Target, an Hpt domain-containing protein from Hyphomicrobiales: MHNNHDDENQSAEEGRTGRRFVDAPPIDMAHLTRHTLGDEGIAHEVLSLFLLEVESARKLLPECNEKELLEIAHRIKGGARAVGAFVLADIAADIEDAPQDRSLVDEFLDMAEKVELYVDAISTDRRRATG

Starting antibody Fv: VH: QVQLQQSGPELVRPGVSVKISCKGSGHLSRYSMIHWVRQSHVKSLEWIGVIFPLGDRTNYNQRFKGKATMTVDKSSSTAYLELARLTSEDSAIYYCSRDDILSGEPPDYWGQGTTLTVSS VL: DIMLTQSPLSLPVSLGDQASISCRSSQGLLGSDGSNYLEWYLQKPGQSPKLLIYKASNRASGVPDRFSGSGSGTDFILKISRVEAEDLGVYYCFQSFQVPLTFGGGTKLEIK

Structure prediction before any mutation:
């Protein structure tokens, strides 16, 4: 999804049922901007560090045991909420609630890929714009 | 548990500069945010700014630009606040506080405060 | 800059009373995550501020349940159901919604 007009407009839509549609960007950039106190450079560095955690989780989750699964899901949930990856965080929370349901891992892996692609896309655009 | 230890009280004459330190007991993570806040008798608490060790970036309250300079030494996990051209209006208790970008909670790790007295 | 106006400035109480402290923001503090970015701190005499409530209504770890926060839009309230001696001090609201981050002027909770 290539749609990044953003930030200030979303506050006017609070409470609407449209917030549940999955065609929203994988990361809420307005949320991230607030949590990084308006510094776009810090926001992008934080996303890069979060992406490393997501990539590590994607490699480990298919083969991990239940204890490892819960540990990974817990860490990703916290980081995802902090950066504004709310759908990924919700899937991680569902894994914590039902770790025996391996279909949740598949859902997580699908959303994690979308997050990675989104971060790569905005990072590429940033380098071309500043380059 | 993170404990923040600030440098001791300062008594100085107007016109000089002072540098206050804030050292954490734990490792300073790349996600850390260090805030500086002052408290005077006349004004309540005032946010001076934040420094991000990640990327060596700062965001200053406009009211303190030119007065305050924030730096961090990552190797010692120590943040510094330098205050320039001091006047009696700068007399206050200066606090550091630490936050984490990823935690989602506001600052809850505060130093003990450093009292600065600027006397003529 | 977001201005936070606290009332009252001083709140004399007897131990065991209920206390309410108000904080009004010059603009809304609602983030896209549905949270109101308004905090409450208590500063006891001779101490640093200590977090009580974050995101308007969540108690920080270790804070007794006699403390509660509420509010939305621009109006926020901190309530103490039964004041104890350890609750005396100055209460500050704080907004973490946008820079510059700002505090209210404080409300001193003291014995009548």
């Amino acid at each position: 999804m290539h749609n990044n007009h953003d930030d200030e407009n979303q506050s006017a839509e609070e409470g609407r049922t449209g917030r549940r549609f999955v065609d929203a960007p994988p990361i809420d950039m307005a949320h991230l901007t607030r949590h990084t106190l308006g510094d776009e450079g810090i926001a992008h560095e934080v996303l890069s560090l979060f992406l490393l955690e997501v990539e590590s989780a994607r490699k480990l989750l298919p083969e991990c045991n239940e204890k490892e699964l819960l540990e990974i899901a817990h860490r990703i949930k916290g980081g995802a909420r902090a950066v504004g990856a709310f759908v990924l965080a919700d899937i991680a929370a569902d894994i914590e609630d039902a770790p025996q349901d391996r279909s949740l891992v598949d859902e997580f892996l699908d959303m994690a890929e979308k997050v990675e692609l989104y971060v790569d896309a905005i990072s590429t655009d940033r380098r071309r714009a500043t380059g | 548990q993170v404990q923040l230890q600030q440098s001791g009280p300062e008594l100085v004459r107007p016109g000089v500069s002072v540098k206050i330190s804030c050292k954490g007991s734990g490792h300073l993570s790349r996600y850390s945010m260090i805030h500086w806040v002052r408290q005077s008798h006349v004004k309540s608490l005032e946010w001076i700014g934040v420094i991000f060790p990640l990327g060596d970036r700062t965001n200053y309250n406009q009211r303190f630009k030119g007065k305050a300079t924030m730096t961090v030494d990552k190797s010692s996990s120590t943040a510094y606040l330098e205050l320039a051209r001091l006047t009696s209006e700068d007399s206050a208790i200066y606090y550091c506080s630490r936050d984490d970008i990823l935690s989602g909670e506001p600052p809850d790790y505060w130093g003990q405060g450093t009292t600065l007295t600027v006397s003529s | 800059d977001i201005m936070l106006t606290q009332s009252p400035l001083s709140l004399p109480v007897s131990l065991g009373d209920q206390a309410s402290i108000s904080c009004r923001s010059s603009q809304g503090l609602l983030g896209s995550d549905g949270s109101n970015y308004l905090e409450w701190y208590l500063q006891k005499p001779g101490q640093s501020p200590k977090l009580l409530i974050y995101k308007a209504s969540n108690r920080a770890s270790g804070v007794p349940d006699r403390f509660s926060g509420s509010g939305s839009g621009t109006d926020f309230i901190l309530k103490i159901s039964r004041v104890e001696a350890e609750d005396l001090g100055v209460y500050y609201c704080f907004q973490s919604f946008q820079v510059p981050l700002t505090f209210g002027g404080g409300t001193k909770l003291e014995i009548k």

The site is mostly helical. It combines hydrophobic target residues (Leu37, Ile42, Val46, Leu49) with polar ones (Asp28, His31, Arg34, His35, Asp39). Numbering is sequential along each chain, not by an antibody scheme. Every structure and outcome here is a model's prediction, not a measurement.

## Mutant 1

What do light-chain L30V and V99L do to the starting design, our first baseline? Leu30 has no steady contact; Val99 packs against target Leu37.

Result: The pair is predicted to be harmful. Leu99 still meets Leu37, but the antibody shifts and heavy-chain Phe52 loses that residue, perhaps crowded out. The baseline stands.

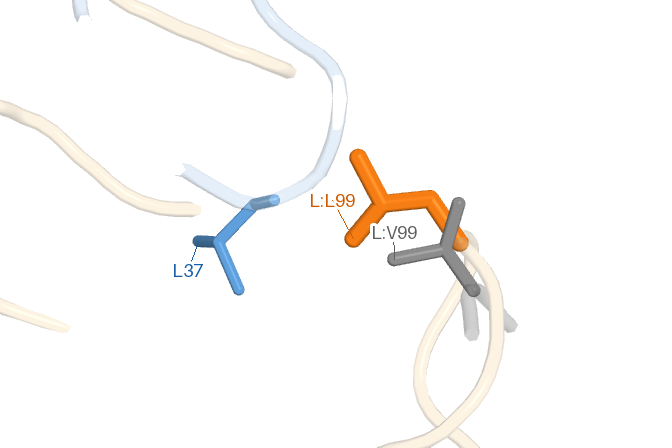
Light-chain V99L beside target Leu37, with the old side chain gray, the new orange and the target blue. Dashes in these pictures mark polar contacts in a single prediction; the text goes by what most predictions agree on, which may be fewer bonds.

## Mutant 2

How do heavy-chain G104Q and light-chain S96E fare? Gly104 has no steady contact; Ser96 grazes target Arg34.

Result: This mutant is more likely to bind, by the model, and becomes the baseline. Gln104 brushes target Gly78, Arg81 and Ala82. In a shifted pose, the backbones of Glu96 and heavy-chain Ile101 hydrogen-bond to target Arg34 and His35 respectively, plausibly anchoring both CDR3 loops.

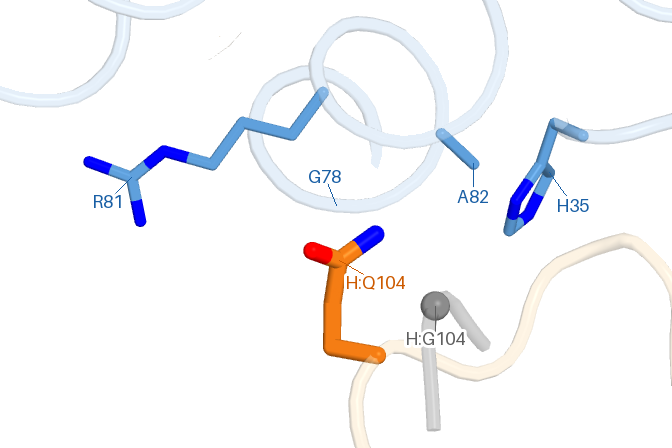
Heavy-chain G104Q with target His35, Gly78, Arg81 and Ala82.

## Mutant 3

What about heavy-chain L54H with light-chain G31E? Leu54 rests on target Glu45; Gly31 has no steady contact.

Result: The pair is predicted to be very harmful and is dropped. His54 hydrogen-bonds to Glu45 and Glu31 skims target Arg34, contacts that do not explain the loss.

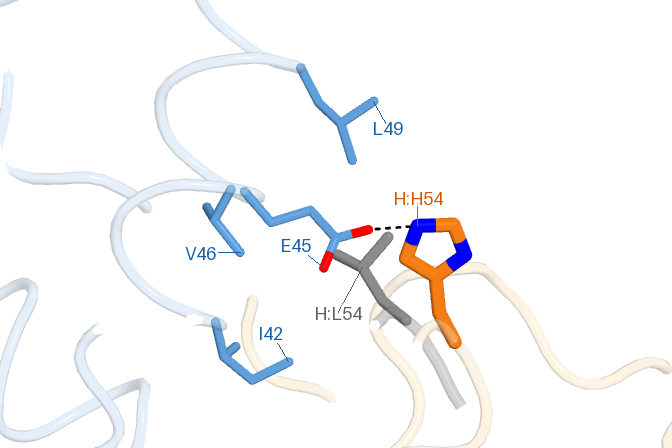
Heavy-chain L54H with target Ile42, Glu45, Val46 and Leu49.

## Mutant 4

What follows from light-chain S32T and L101K? Ser32 hydrogen-bonds to target Asp28 and the His31 backbone; Leu101 lies against target Leu37.

Result: Binding is less likely, by the model, so the baseline stays. Thr32 keeps only the Asp28 bond, and light-chain Glu96 loses its bond to target Arg34. Lys101 still touches Leu37, though its charge may suit that hydrophobic neighbor poorly.

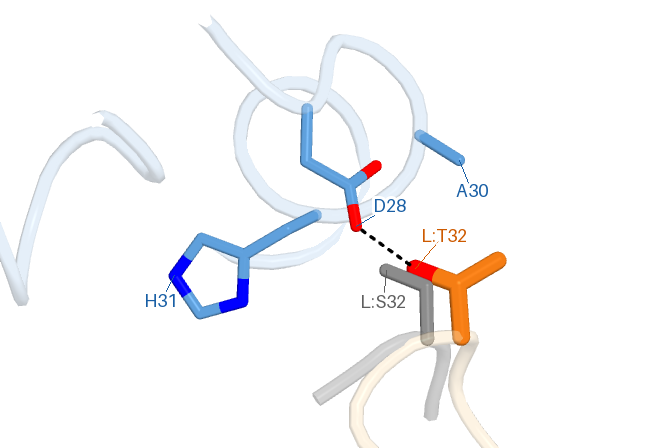
Light-chain S32T with target Asp28, Ala30 and His31.

## Mutant 5

How do two tyrosines, heavy-chain L102Y and light-chain D33Y, behave? Leu102 contacts target Ala82; Asp33 contacts target His31 and Phe86.

Result: They are predicted to be very harmful and are discarded. The model cannot place the antibody reliably; either ring may be too bulky.

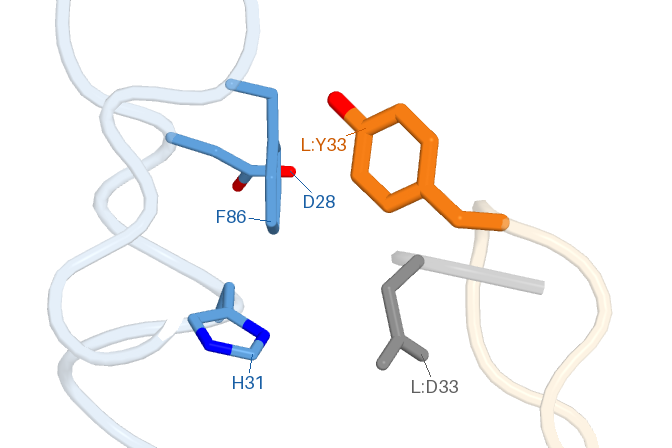
Light-chain D33Y, overlaid on the baseline pose, with target Asp28, His31 and Phe86.

## Mutant 6

What happens with heavy-chain F52H and D99G plus light-chain S32I and E96S? Phe52 packs against target Leu37 and Ile42, and Asp99 has no steady contact. Ser32 bonds to target Asp28 and His31, Glu96 to Arg34.

Result: By the model, binding is far less likely, and the baseline holds. No dependable pose emerges. Losing Ser32's hydroxyl and putting a polar ring on a hydrophobic patch are both plausible causes.

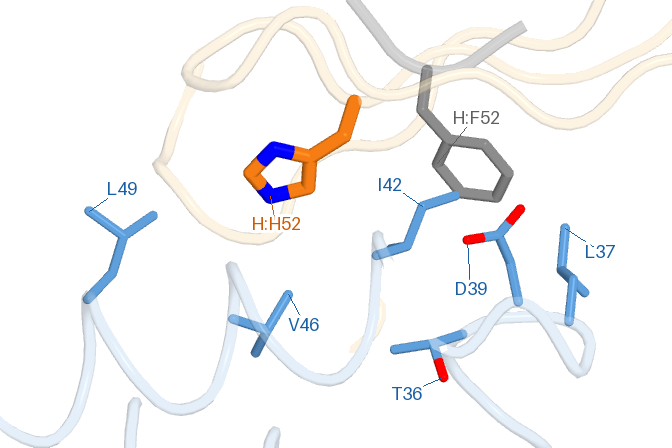
Heavy-chain F52H with target Thr36, Leu37, Asp39, Ile42, Val46 and Leu49.

## Mutant 7

And heavy-chain D56N and T58I with light-chain S32I and D33F? Asp56 has no steady contact, and Thr58 grazes target Asp39. Ser32 and Asp33 together engage target Asp28, His31 and Phe86.

Result: The set is predicted to be very harmful and is rejected. Its placement is uncertain, possibly because hydrophobic side chains cannot supply CDR-L1's polar contacts.

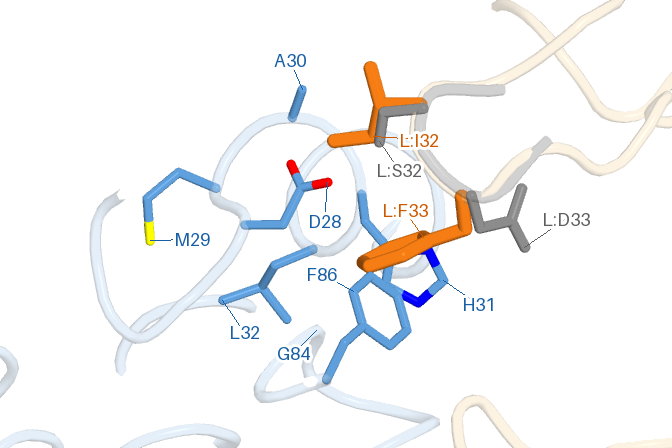
Light-chain S32I and D33F, overlaid on the baseline pose, near target Asp28, His31 and Phe86.

## Mutant 8

What of heavy-chain M33L with light-chain S32I, Y37V and V99R? Met33 brushes target His35 and Leu37. Ser32 bonds to target Asp28 and His31, Tyr37 bonds to and packs against Arg34, and Val99 meets Leu37.

Result: This mutant is much less likely to bind, by the model, and is set aside with no trustworthy pose. All three mutants carrying S32I share that fate, which casts suspicion on it without isolating it.

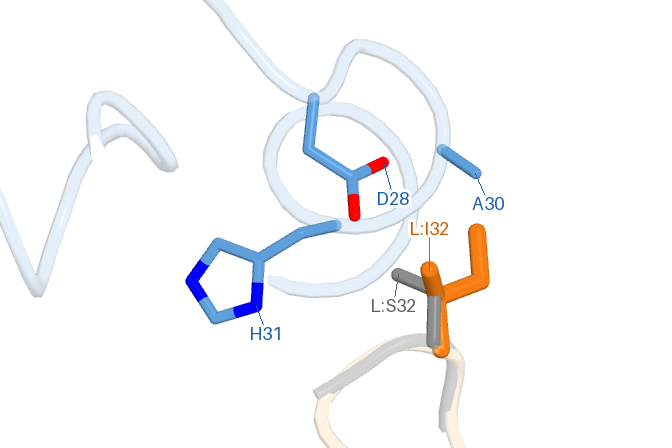
Light-chain S32I, overlaid on the baseline pose, with target Asp28, Ala30 and His31.

## Mutant 9

How does CDR-H2 respond to heavy-chain F52V and R57L? Phe52 covers target Leu37 and Ile42. Arg57 lies along target Asp39, Gly41 and Ile42, forming a salt bridge with Asp39.

Result: Predicted to be very harmful, the pair is not kept. No pose is reliable, perhaps because both shorter side chains cover less surface and leucine offers no charge.

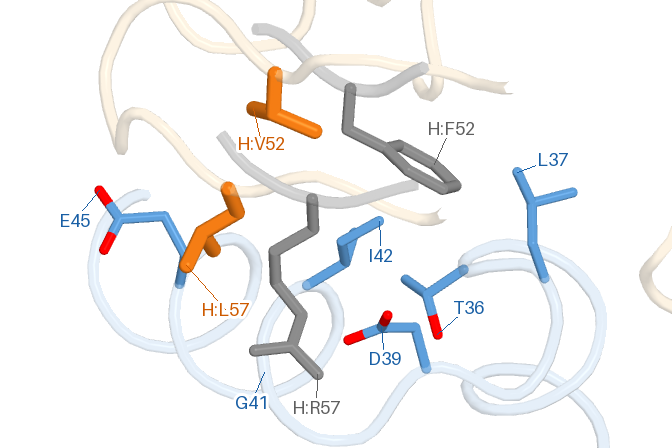
Heavy-chain F52V and R57L near target Leu37, Asp39, Gly41 and Ile42.

## Mutant 10

What do heavy-chain Y31L and light-chain E96D bring? Tyr31 packs against target Val46 and Leu49; Glu96's backbone bonds to target Arg34.

Result: They are predicted to be harmless but no gain, so the baseline remains. Leu31 retains Leu49, while Asp96 only skims Arg34. Light-chain Tyr37 moves its hydrogen bond from Arg34 to target His35 as heavy-chain Ile101 loses its own there, so gains may offset losses.

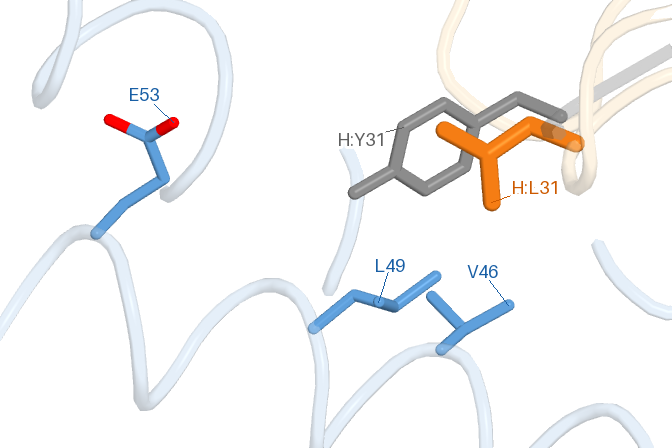
Heavy-chain Y31L with target Val46, Leu49 and Glu53.

## Mutant 11

What if heavy-chain L54H is paired with light-chain Y54Q? Leu54 rests on target Glu45; Tyr54, in the framework, has no steady contact.

Result: The combination is predicted to be helpful and becomes the baseline. Gln54 makes no steady contact, but the pose shifts and His54 meets target Leu49. Heavy-chain Tyr31 gains a bond to target Glu53, and heavy-chain Phe52 trades target Leu37 for Val46. Given mutant 3, L54H's effect seems to depend on its companion substitution.

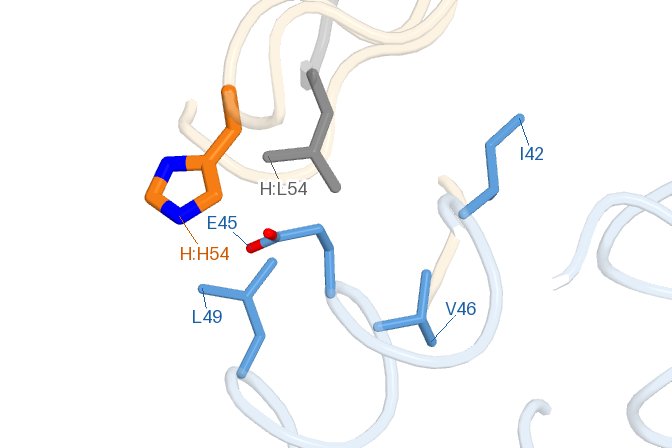
Heavy-chain L54H with target Ile42, Glu45, Val46 and Leu49.

## Mutant 12

How do heavy-chain M33I, I101V and S103G fare with light-chain G31E? Met33 grazes target Leu37 and Ile42, and Ser103 grazes His35 and Ala82. Ile101 packs against target His35 and Val46, its backbone bonding to His35. Gly31 has no steady contact.

Result: The model makes binding more likely, and all four carry forward. Val101 keeps Val46 and the backbone bond; Ile33 and Gly103 lack steady contacts. Glu31 hydrogen-bonds to target His31 and forms a salt bridge with Arg34. Heavy-chain Tyr31 and Gln104 gain bonds to target Arg75, though heavy-chain Arg57 loses its salt bridge. A trimmer CDR-H3 may permit this shifted pose, in which Glu31 reaches further than in mutant 3.

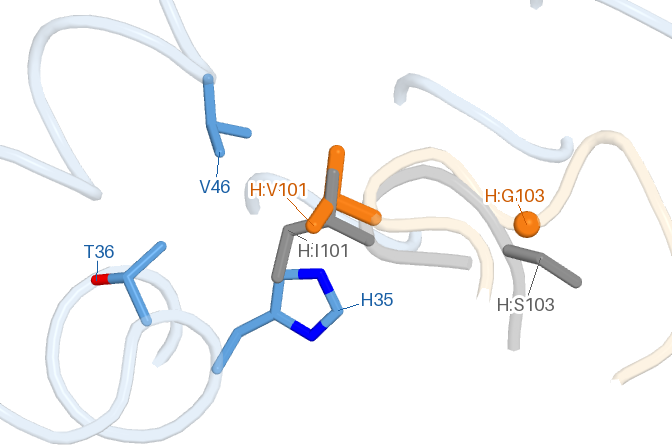
Heavy-chain I101V and S103G with target His35, Thr36 and Val46.

## Mutant 13

What comes of heavy-chain R30W, Y31D and N59K with light-chain E31L? Arg30 and Tyr31 contact target Leu49, Tyr31 also bonding to Glu53 and Arg75. Asn59 bonds to the target's Leu37 backbone, and Glu31 engages target His31 and Arg34.

Result: These are predicted to be very harmful, leaving the baseline unchanged. The model finds no convincing pose. Leu31 cannot form a salt bridge, and Asp31 may repel Glu53.

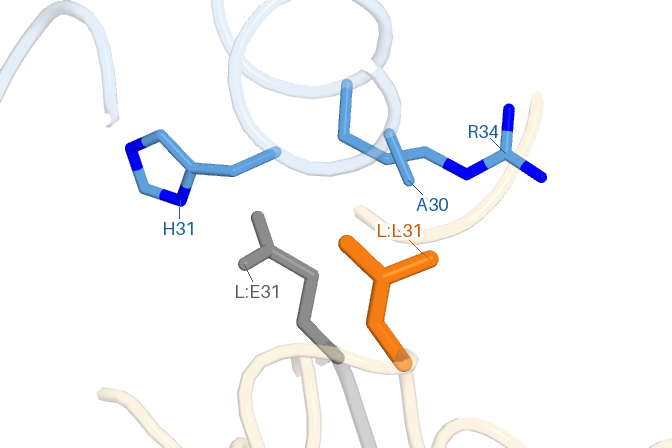
Light-chain E31L with target Ala30, His31 and Arg34.

## Mutant 14

What about heavy-chain T58H and L102I with light-chain Y37L and E96D? Thr58 grazes target Asp39, and Leu102 now sits against target Leu49, Phe50 and Gly79. Tyr37 and Glu96 both hold target Arg34.

Result: Binding becomes far less likely, by the model, and none is kept. His58 and light-chain Leu37 retain their predecessors' contacts, but Asp96 loses Arg34. Ile102 meets target Ala82 instead, and the heavy-chain bonds to target Arg75 vanish. Isoleucine's different branching may fit poorly here.

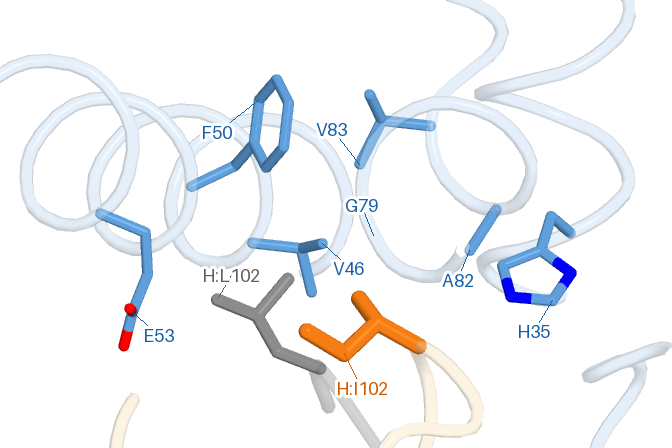
Heavy-chain L102I near target Phe50, Gly79 and Ala82.

## Mutant 15

How do heavy-chain N59Y and L102W behave? Asn59 bonds to the target's Leu37 backbone; Leu102 contacts target Leu49, Phe50 and Gly79.

Result: The pair is predicted to be very harmful and is abandoned. No pose is dependable. As in mutant 5, a ring at 102 may be too large, though Asn59's replacement could also matter.

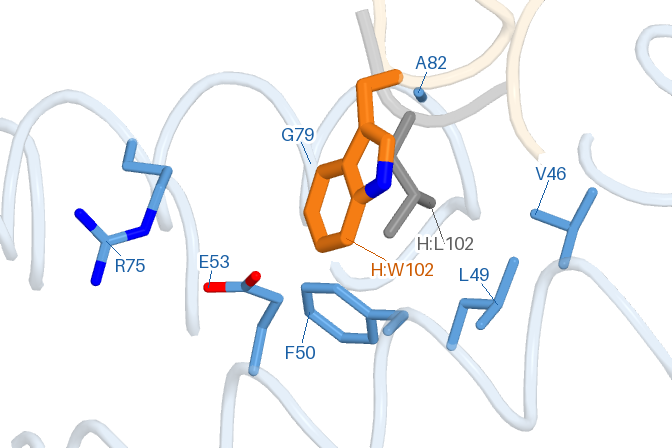
Heavy-chain L102W near target Leu49, Phe50 and Gly79.

## Mutant 16

What do heavy-chain V101T and light-chain E96G do? Val101 packs against target Val46. Its backbone bonds to target His35, and Glu96's to Arg34.

Result: By the model, this mutant is much less likely to bind, so the baseline stays. Both bonds disappear as the pose shifts, and Thr101 merely brushes target Ala82. A polar threonine may suit Val46 poorly, and glycine may loosen CDR-L3.

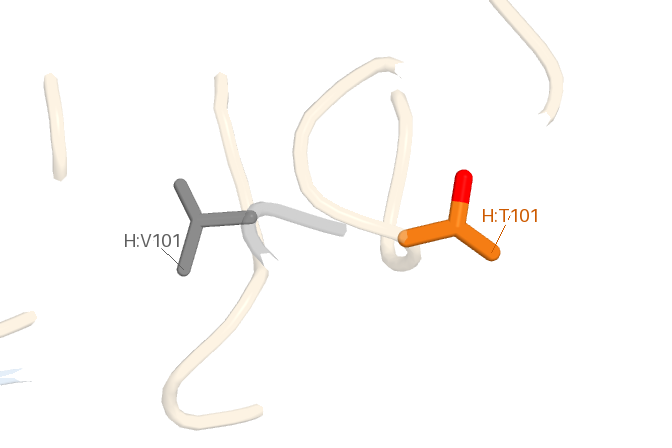
Heavy-chain V101T, with the baseline antibody overlaid on the mutant's pose.

## What the target wants

The best design is mutant 12, which also carries the substitutions of mutants 2 and 11. By the model, it is far more likely to bind than the start, with a confidently predicted interface.

Final design: VH: QVQLQQSGPELVRPGVSVKISCKGSGHLSRYSIIHWVRQSHVKSLEWIGVIFPHGDRTNYNQRFKGKATMTVDKSSSTAYLELARLTSEDSAIYYCSRDDVLGQEPPDYWGQGTTLTVSS VL: DIMLTQSPLSLPVSLGDQASISCRSSQGLLESDGSNYLEWYLQKPGQSPKLLIQKASNRASGVPDRFSGSGSGTDFILKISRVEAEDLGVYYCFQEFQVPLTFGGGTKLEIK

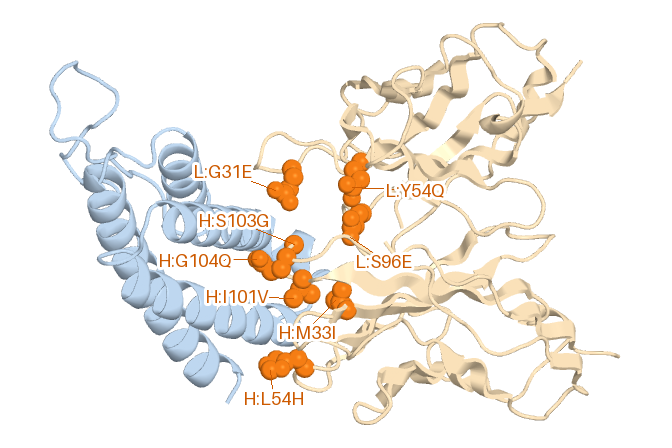
The final complex, with the target pale blue, the antibody pale orange and changed side chains as orange spheres.

Since substitutions always came in groups, single-position preferences are inferences. The predictions favor hydrophobic cover for target Ile42, Val46, Leu49 and Phe50, from heavy-chain Phe52, Val101 and Leu102. Target Leu37 takes nonpolar packing from heavy-chain Val50 and light-chain Val99 and Leu101, plus a bond from heavy-chain Asn59 to its backbone.

Around this core, they favor polar partners: heavy-chain Tyr31 for target Glu53 and Arg75, and heavy-chain Gln104 for Arg75. In the light chain, Glu31, Ser32 and Asp33 serve target Asp28, His31 and Arg34, with Tyr37 and Glu96 also holding Arg34.

The predictions disfavor hydrophobic replacements at light-chain 31 to 33, rings or isoleucine at heavy-chain 102, smaller or more polar residues at heavy-chain 52, and changes that lose both CDR3 backbone bonds to target Arg34 and His35 while displacing the surrounding contacts.